Student: How does a binder grip a site where greasy and aromatic side chains lie close to charged ones? The target is a helix-turn-helix transcriptional regulator from Sphingomonadaceae, and the binder is a nanobody.

Target sequence: MAGRARQLIARNVRALREARRMTQEDLAGEAEVDRSYISEIENAHFSVSADLVEKLADVFGVEIYEMFHPDTAENAKHASLG

Starting nanobody: QVQLQESGGGLVQPGGSLRLSCAASGSSIRDFIVGWYRQAPGKQREPVAISANEGLISYAEPVKGRFTISRDNAQNKVYLQMNSLKPEDTAVYYCWLYDLDEEEQSWGQGTQVTVSS

Structure prediction before any mutation:
């Protein structure tokens, strides 16, 4: 059931990270997790805990819902241009 | 395909409560992201509460602690419990679903909530 939300979260994490010109290592450092964990999230290999979703949202400076919203990846591309 | 019907809006005094309901038909909401948006006069429609599942829920900052989204997959319904209502909560409230499989959003017709003395 929640597995398809994991794909949406993965897409959004990658888009938000790339828009901020962060490497996976940079994001892992800010989120205080291992880089391989970021890689697994971006490949939709893990179900991400609510606590980690909130932490990632804080790192990116976005609302929690943006982490699992269908429009986030496209919006992130627009914001990176400005 | 998926049709949404909201109910429960109305006029309420500040500090009061309302419970909005959204009945979905045409498909099970089990695999949907569900939520509520609102649009006040002269403003853009904004998210209020969005749930990816029972454990992953997000609330807009102005409503945290006052509003609670819930869903009943067995009855195919989504709810918004609104407590401690304020005049700034006045808006048309829309039920929203996102079908993860079809990658398609669905909207209700909206229900008016007015918080006024």

Tutor: It has to cover nonpolar surface without burying a charge that lacks a partner. The structures and binding effects here are a prediction model's presumably sensible estimates, and none is measured. Numbering runs sequentially along each chain, without an antibody scheme.

Student: Round one makes Leu56Val in CDR2 and Leu100Val in CDR3. What happens?

Tutor: Predicted affinity falls sharply. Binder Leu56 starts against target Ala50, Val53 and Phe68, and Leu100 against target Arg4 and Ala5. The variant has no reliable placement. Valine is shorter and branches nearer the backbone, so it may fall short at one or both spots. The starting sequence remains the working design.

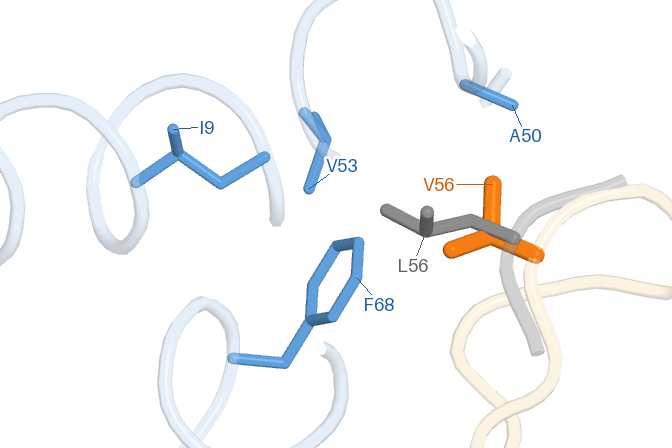
Leu56Val is shown with the old side chain gray, the new one orange, and target Ile9, Ala50, Val53 and Phe68 blue. Dashes in these pictures mark polar contacts in a single prediction; the discussion ignores those that don't recur across predictions.

Student: What about Ser58Glu, Tyr98Trp and Asp101Gly?

Tutor: They are predicted to weaken binding greatly. Ser58 in CDR2 touches target Ile64 and Tyr65 and hydrogen-bonds to the latter's backbone. In CDR3, Tyr98 rests on target Pro70, and Asp101 forms a salt bridge with target Arg4. No convincing complex emerges afterward. Glutamate may be too long for serine's niche, and glycine cannot keep the bridge.

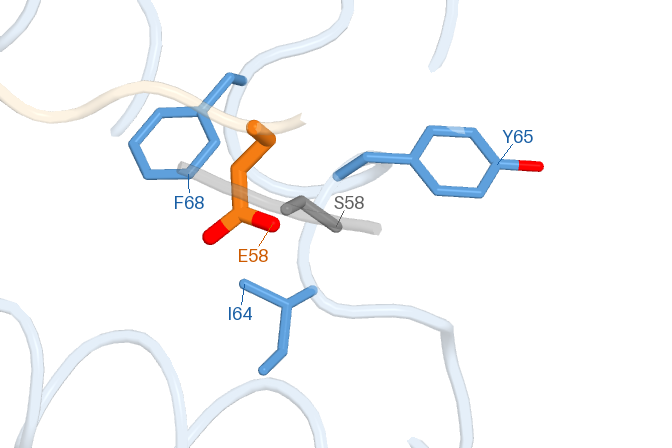
Ser58Glu is shown beside target Ile64, Tyr65 and Phe68.

Student: And Ile50Phe, Ser51Leu and Gln105Met?

Tutor: Predicted affinity drops steeply. In CDR2, Ile50 lies against target Tyr65 and Phe68, while Ser51 only grazes that phenylalanine. Gln105 in CDR3 meets target Pro70 and hydrogen-bonds to target Asp71. The new arrangement is uncertain, but added bulk could crowd the rings, and methionine lacks glutamine's hydrogen-bonding amide.

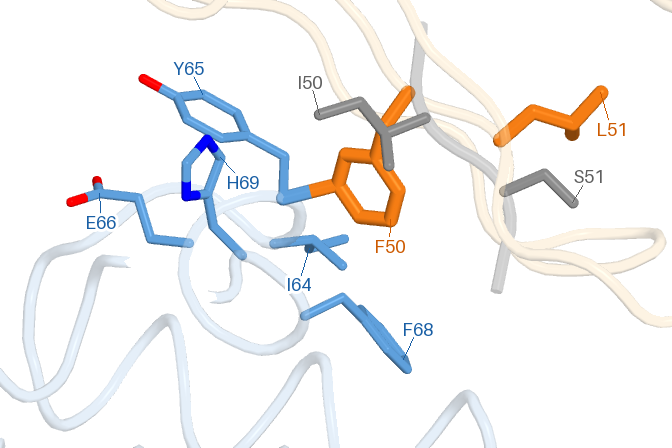
Ile50Phe and Ser51Leu appear with target Tyr65, Phe68 and their neighbours.

Student: How do Leu100Val and Asp101Val fare together?

Tutor: They are predicted to strengthen binding, and both enter the working design. Binder Val100 keeps contact with target Arg4 but loses Ala5, while binder Val101 merely brushes Arg4, giving up the salt bridge. Those losses don't explain the gain. Since Leu100Val is tolerated here, Leu56Val becomes the likelier culprit in round one.

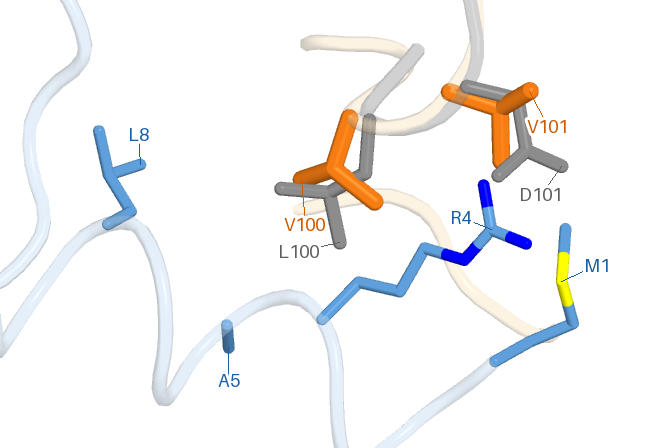
Leu100Val and Asp101Val are shown near target Met1, Arg4, Ala5 and Leu8.

Student: Round five brings Leu56Phe, Val101Lys and Gln105Arg.

Tutor: Predicted affinity falls far below that of the working design, and the binder's position becomes unclear. A rigid ring may fit poorly where Leu56 meets target Ala50, Val53 and Phe68. Lysine also brings positive charge near target Arg4, and arginine may not reproduce glutamine's hydrogen bond to target Asp71.

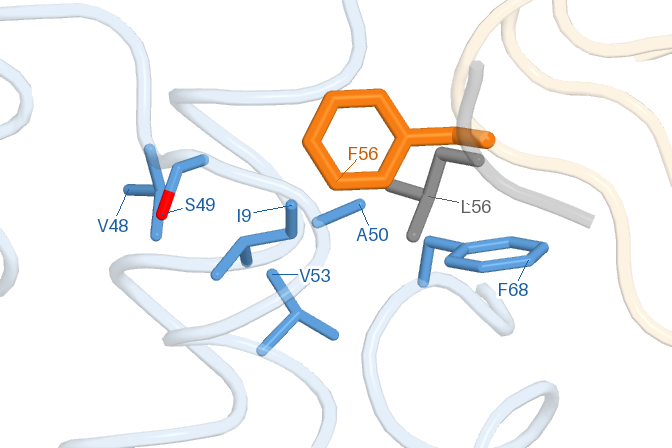
Leu56Phe is shown among target Ile9, Ala50, Val53 and Phe68.

Student: What do Ala52Trp, Leu56Phe and Ser58Asp do?

Tutor: They are predicted to weaken binding severely. All three sit in CDR2, where Ala52 and Leu56 touch target Phe68 and Ser58 bonds to the backbone of target Tyr65. With no dependable structure for the variant, I can only infer that two large rings overfill the space or that the new charge is poorly accommodated.

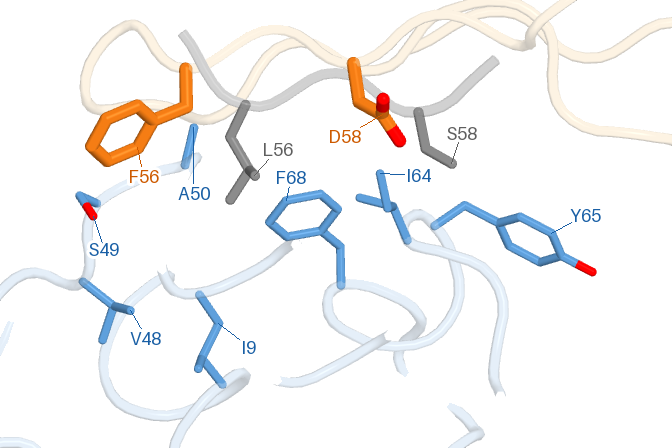
Leu56Phe and Ser58Asp appear with target Ala50, Ile64, Tyr65 and Phe68.

Student: And Ile33Leu with Ile57Asp?

Tutor: The result is a large fall in predicted affinity. Ile33 in CDR1 leans on target Phe68, whereas Ile57 in CDR2 hardly reaches target Ile64. The variant cannot be placed with confidence. Leucine's different branching could matter, or aspartate could unsettle CDR2, but the contacts don't decide between them.

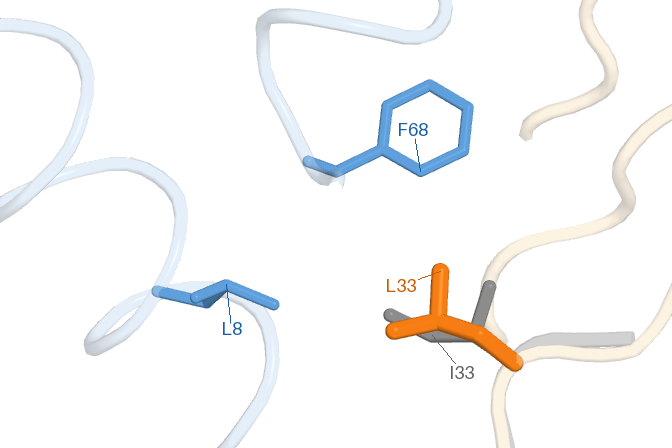
Ile33Leu is laid onto the earlier design's pose, beside target Leu8 and Phe68.

Student: Round eight combines Ser58Asp, Val100Met and Glu103Gln.

Tutor: That combination is predicted to weaken binding greatly, leaving no trustworthy pose. Glu103 in CDR3 has a salt bridge with target Arg11, which neutral glutamine cannot retain. Methionine lengthens the side chain facing target Arg4, and aspartate replaces the serine hydroxyl beside target Tyr65. Any of these could contribute.

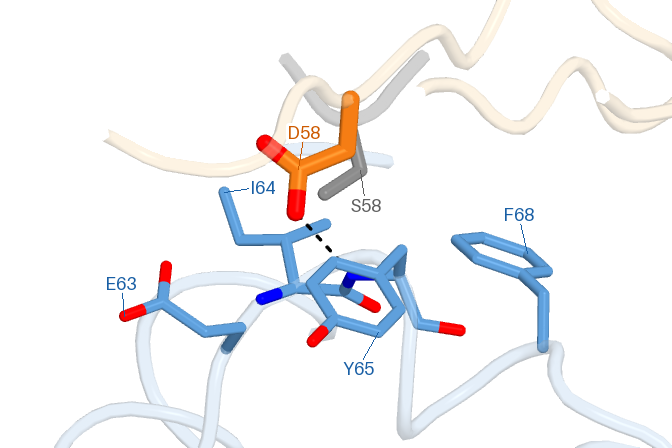
Ser58Asp is shown with target Glu63, Ile64, Tyr65 and Phe68.

Student: What if Ser58Asp comes with Leu56Met?

Tutor: Predicted affinity again plunges, and the new contacts are unresolved. Methionine stays hydrophobic but lacks leucine's branched shape against target Ala50, Val53 and Phe68. Every variant so far with an acid at binder position 58 fares badly, perhaps because a carboxylate is costly to bury against target Ile64 and Tyr65, though it never comes alone.

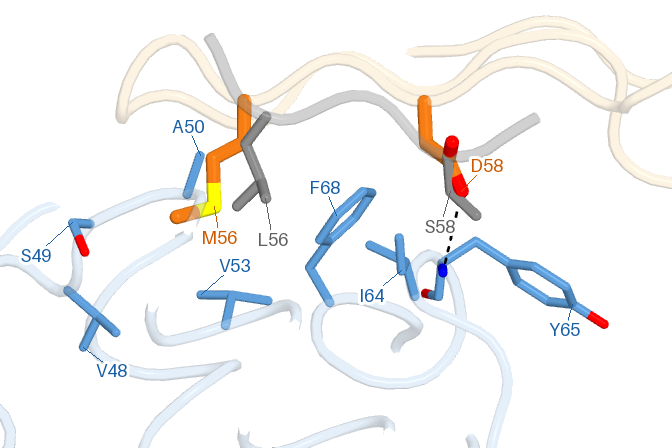
Leu56Met and Ser58Asp appear beside target Ala50, Val53, Ile64, Tyr65 and Phe68.

Student: How about Asp31Asn and Gln105Glu?

Tutor: Binding is predicted to weaken a great deal. Asp31 in CDR1 only skims target Met1, while binder Gln105 hydrogen-bonds to target Asp71. No clear binding mode survives. Glutamate resembles glutamine in shape but would set one negative charge against another, making it my main suspect.

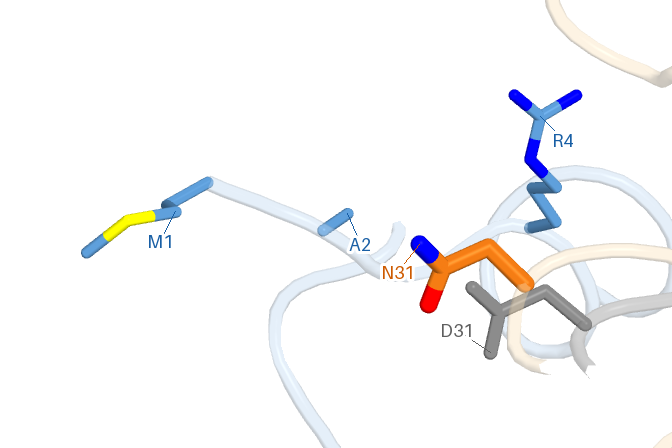
Asp31Asn is shown near target Met1, Ala2 and Arg4.

Student: Round eleven has Ile33Leu, Ile50Val and Gly55Asn.

Tutor: Predicted affinity falls, though less drastically. Binder Leu33 keeps target Phe68 and adds Leu8, binder Val50 still meets target Tyr65 and Phe68, and position 55 in CDR2 remains marginal to target Ala50. The contacts offer no obvious cause, although the smaller valine may fit less snugly. The working design is still the one from round four.

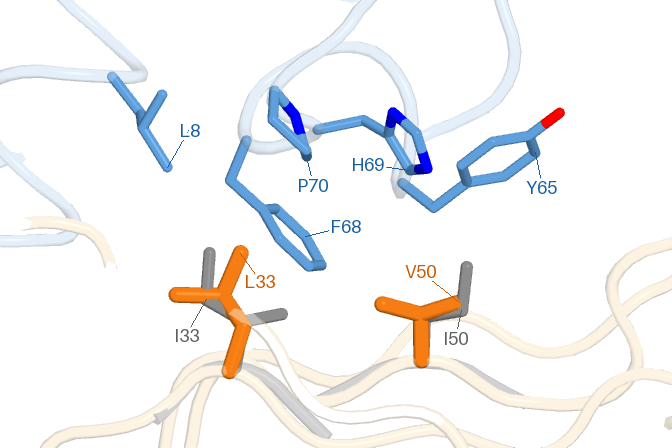
Ile50Val and Ile33Leu appear with target Leu8, Tyr65 and Phe68.

Student: What follows from Glu54Asp, Gly55Ala and Val101Asp?

Tutor: Predicted affinity rises, and all three are carried forward. Binder Asp101 regains the salt bridge with target Arg4, which valine scarcely reaches. In CDR2, position 54 has no consistent target contact with either acid, and Ala55, like glycine, just grazes target Ala50. The bridge may help, but round four improves while losing it, so alanine stiffening the loop is also plausible.

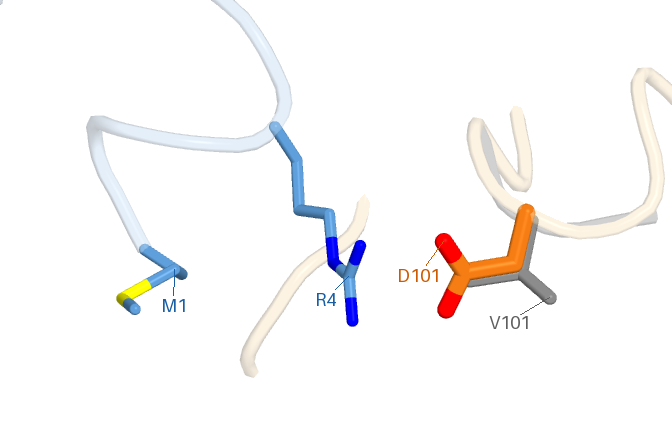
Val101Asp is shown beside target Met1 and Arg4.

Student: And Ala52Leu with Val100Leu?

Tutor: This pair is predicted to strengthen binding and joins the working design. Binder Leu52 keeps alanine's contact with target Phe68 and extends to target Ala5. Binder Leu100 lies against target Arg4 and Ala5, where valine by now only brushes Arg4. Binder Tyr98 loses a contact with target Leu8, but fuller nonpolar coverage around Ala5 probably outweighs that. Neither leucine can take sole credit.

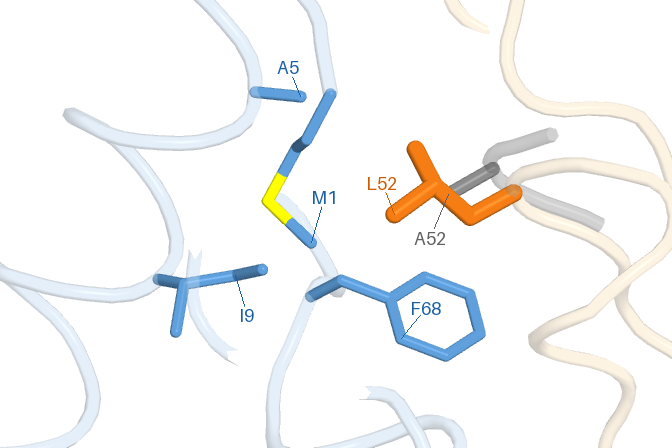
Ala52Leu is shown with target Met1, Ala5, Ile9 and Phe68.

Student: Round fourteen makes Leu52Asp, Tyr98Met and Leu100Val.

Tutor: Predicted affinity falls heavily, with no credible placement of the binder. Aspartate would put a charge where leucine covers target Ala5 and Phe68, neither of which offers a countercharge. The other mutations remove the ring lying on target Pro70 and shorten the reach toward target Arg4 and Ala5.

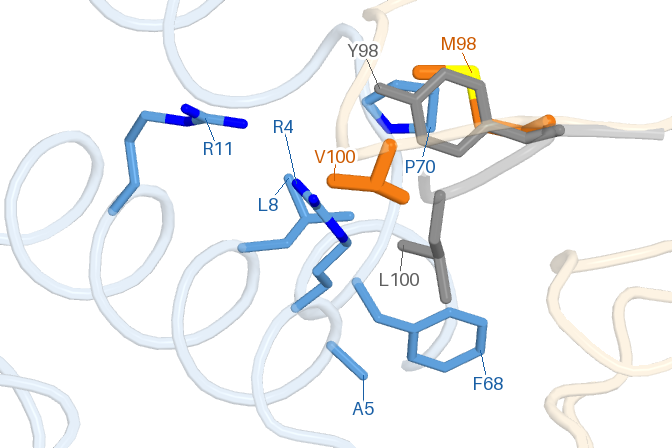
Leu100Val and Tyr98Met are laid onto the earlier design's pose, near target Arg4, Ala5, Leu8 and Pro70.

Student: What happens with Ala55Thr and Leu56Lys?

Tutor: They are predicted to weaken binding sharply, and the binder sits differently. Thr55 loses alanine's faint contact with target Ala50. Lys56 leaves leucine's patch of target Ala50, Val53 and Phe68 for a salt bridge with target Glu54. A new ion pair apparently does not make up for the original nonpolar fit.

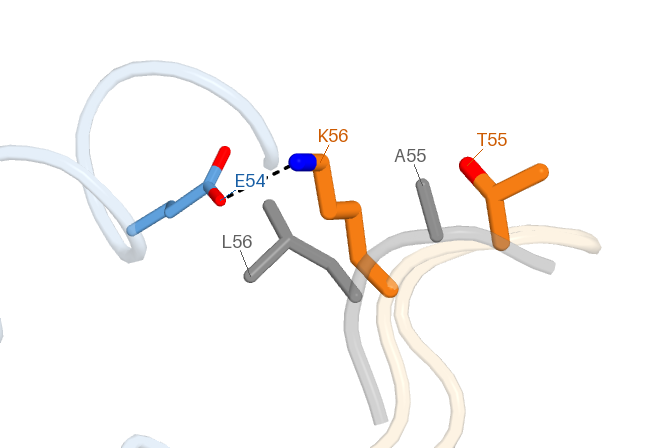
Leu56Lys and Ala55Thr are shown near target Glu54, with the old binder laid onto the new pose.

Student: And Leu56Arg with Gln105Glu?

Tutor: Here too predicted affinity falls a long way, and the pose changes. Binder Arg56 trades the nonpolar patch for salt bridges with target Asp51 and Glu54. Binder residue 105 leaves target Pro70 and Asp71 to pair with target Arg4. Both charges find partners, but seemingly at the expense of a better arrangement.

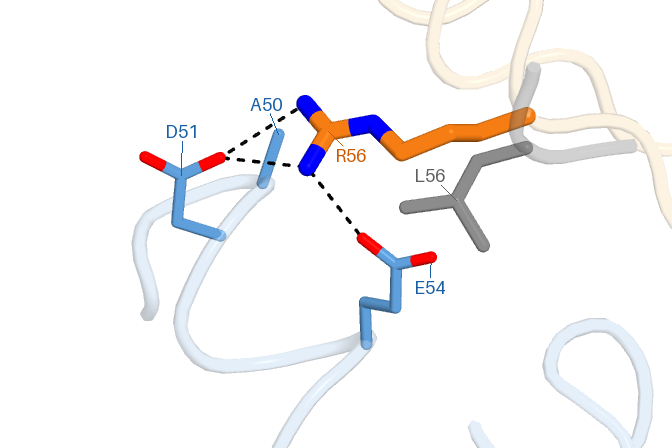
Leu56Arg is shown near target Ala50, Asp51 and Glu54, with the old binder laid onto the new pose.

Student: How do Leu56Tyr and Tyr98Met do?

Tutor: Binding is predicted to weaken greatly, and the variant's contacts can't be assigned. Tyrosine may be too broad for leucine's place among target Ala50, Val53 and Phe68. Methionine, meanwhile, offers target Pro70 no aromatic face, a surface on which proline often rests well.

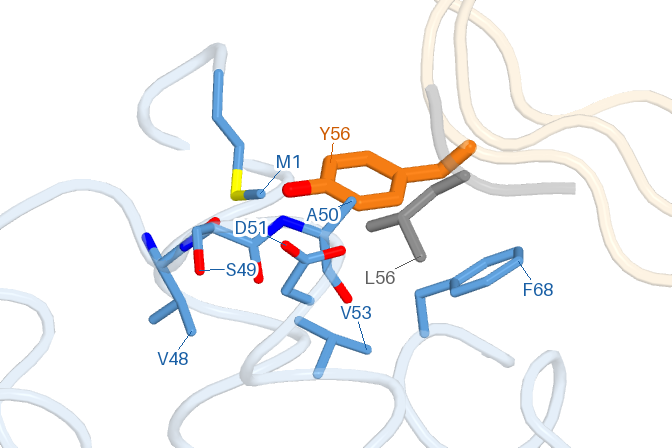
Leu56Tyr is laid onto the earlier design's pose, among target Ala50, Val53 and Phe68.

Student: What about Leu52Phe and Ser58Val?

Tutor: Predicted affinity drops steeply, without a well-defined complex. Phenylalanine may exceed the room leucine occupies by target Ala5 and Phe68. Valine adds branching beside target Ile64 and Tyr65 and has no hydroxyl for the backbone hydrogen bond, so charge may not be the only hazard at binder position 58.

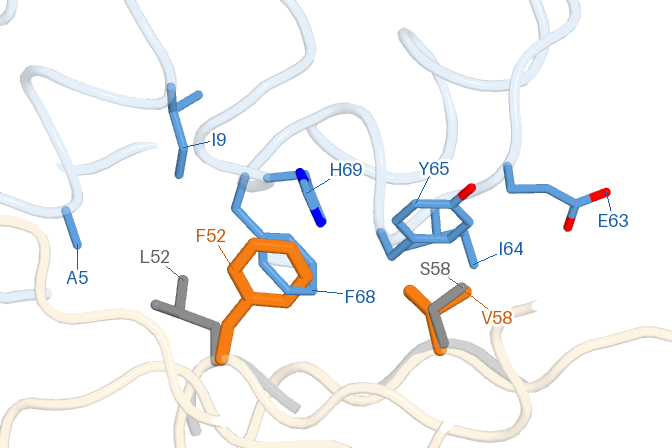
Leu52Phe and Ser58Val are laid onto the earlier design's pose, with target Ala5, Ile64, Tyr65 and Phe68.

Student: Which design comes out best?

Tutor: The working design from round thirteen, whose predicted affinity is far above the start's. Positions 100 and 101 are back to their original residues, so the net gain comes from Ala52Leu, Glu54Asp and Gly55Ala as a group, all in CDR2.

Its sequence is: QVQLQESGGGLVQPGGSLRLSCAASGSSIRDFIVGWYRQAPGKQREPVAISLNDALISYAEPVKGRFTISRDNAQNKVYLQMNSLKPEDTAVYYCWLYDLDEEEQSWGQGTQVTVSS

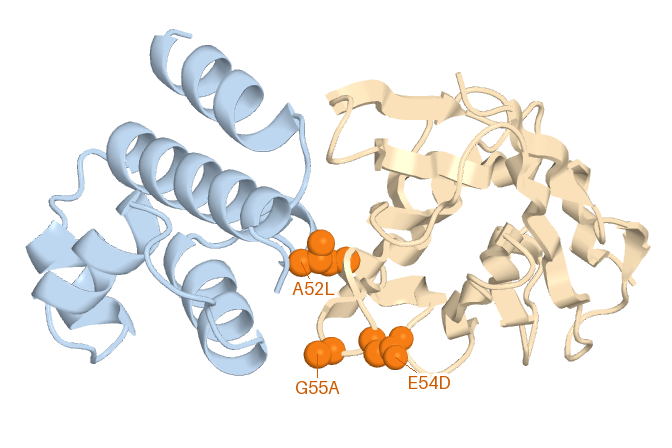
The whole final complex is shown with the target pale blue, the binder pale orange, and side chains that differ from the start as orange spheres.

Student: So what does this target want from a binder?

Tutor: The predictions favor medium-sized aliphatic side chains around target Phe68, supplied by binder Ile33, Ile50, Leu52 and Leu56, with a small hydroxyl at Ser58 for the backbone of target Tyr65. From the framework, Pro47 rests on that tyrosine and Tyr37 hydrogen-bonds to target His69. In CDR3, aromatic Trp96 and Tyr98 cover target Pro70, and Gln105 offers a neutral amide to target Asp71. Binder Leu100 and Asp101 suit target Arg4, though these two positions appear more forgiving.

The predictions disfavor replacing binder Leu56, Ser58 or Gln105, and putting a ring or an acid at binder position 52. Because the mutations always come in groups, each of those warnings is an inference. Overall, the predictions favor keeping the close nonpolar fit over trading it for new salt bridges.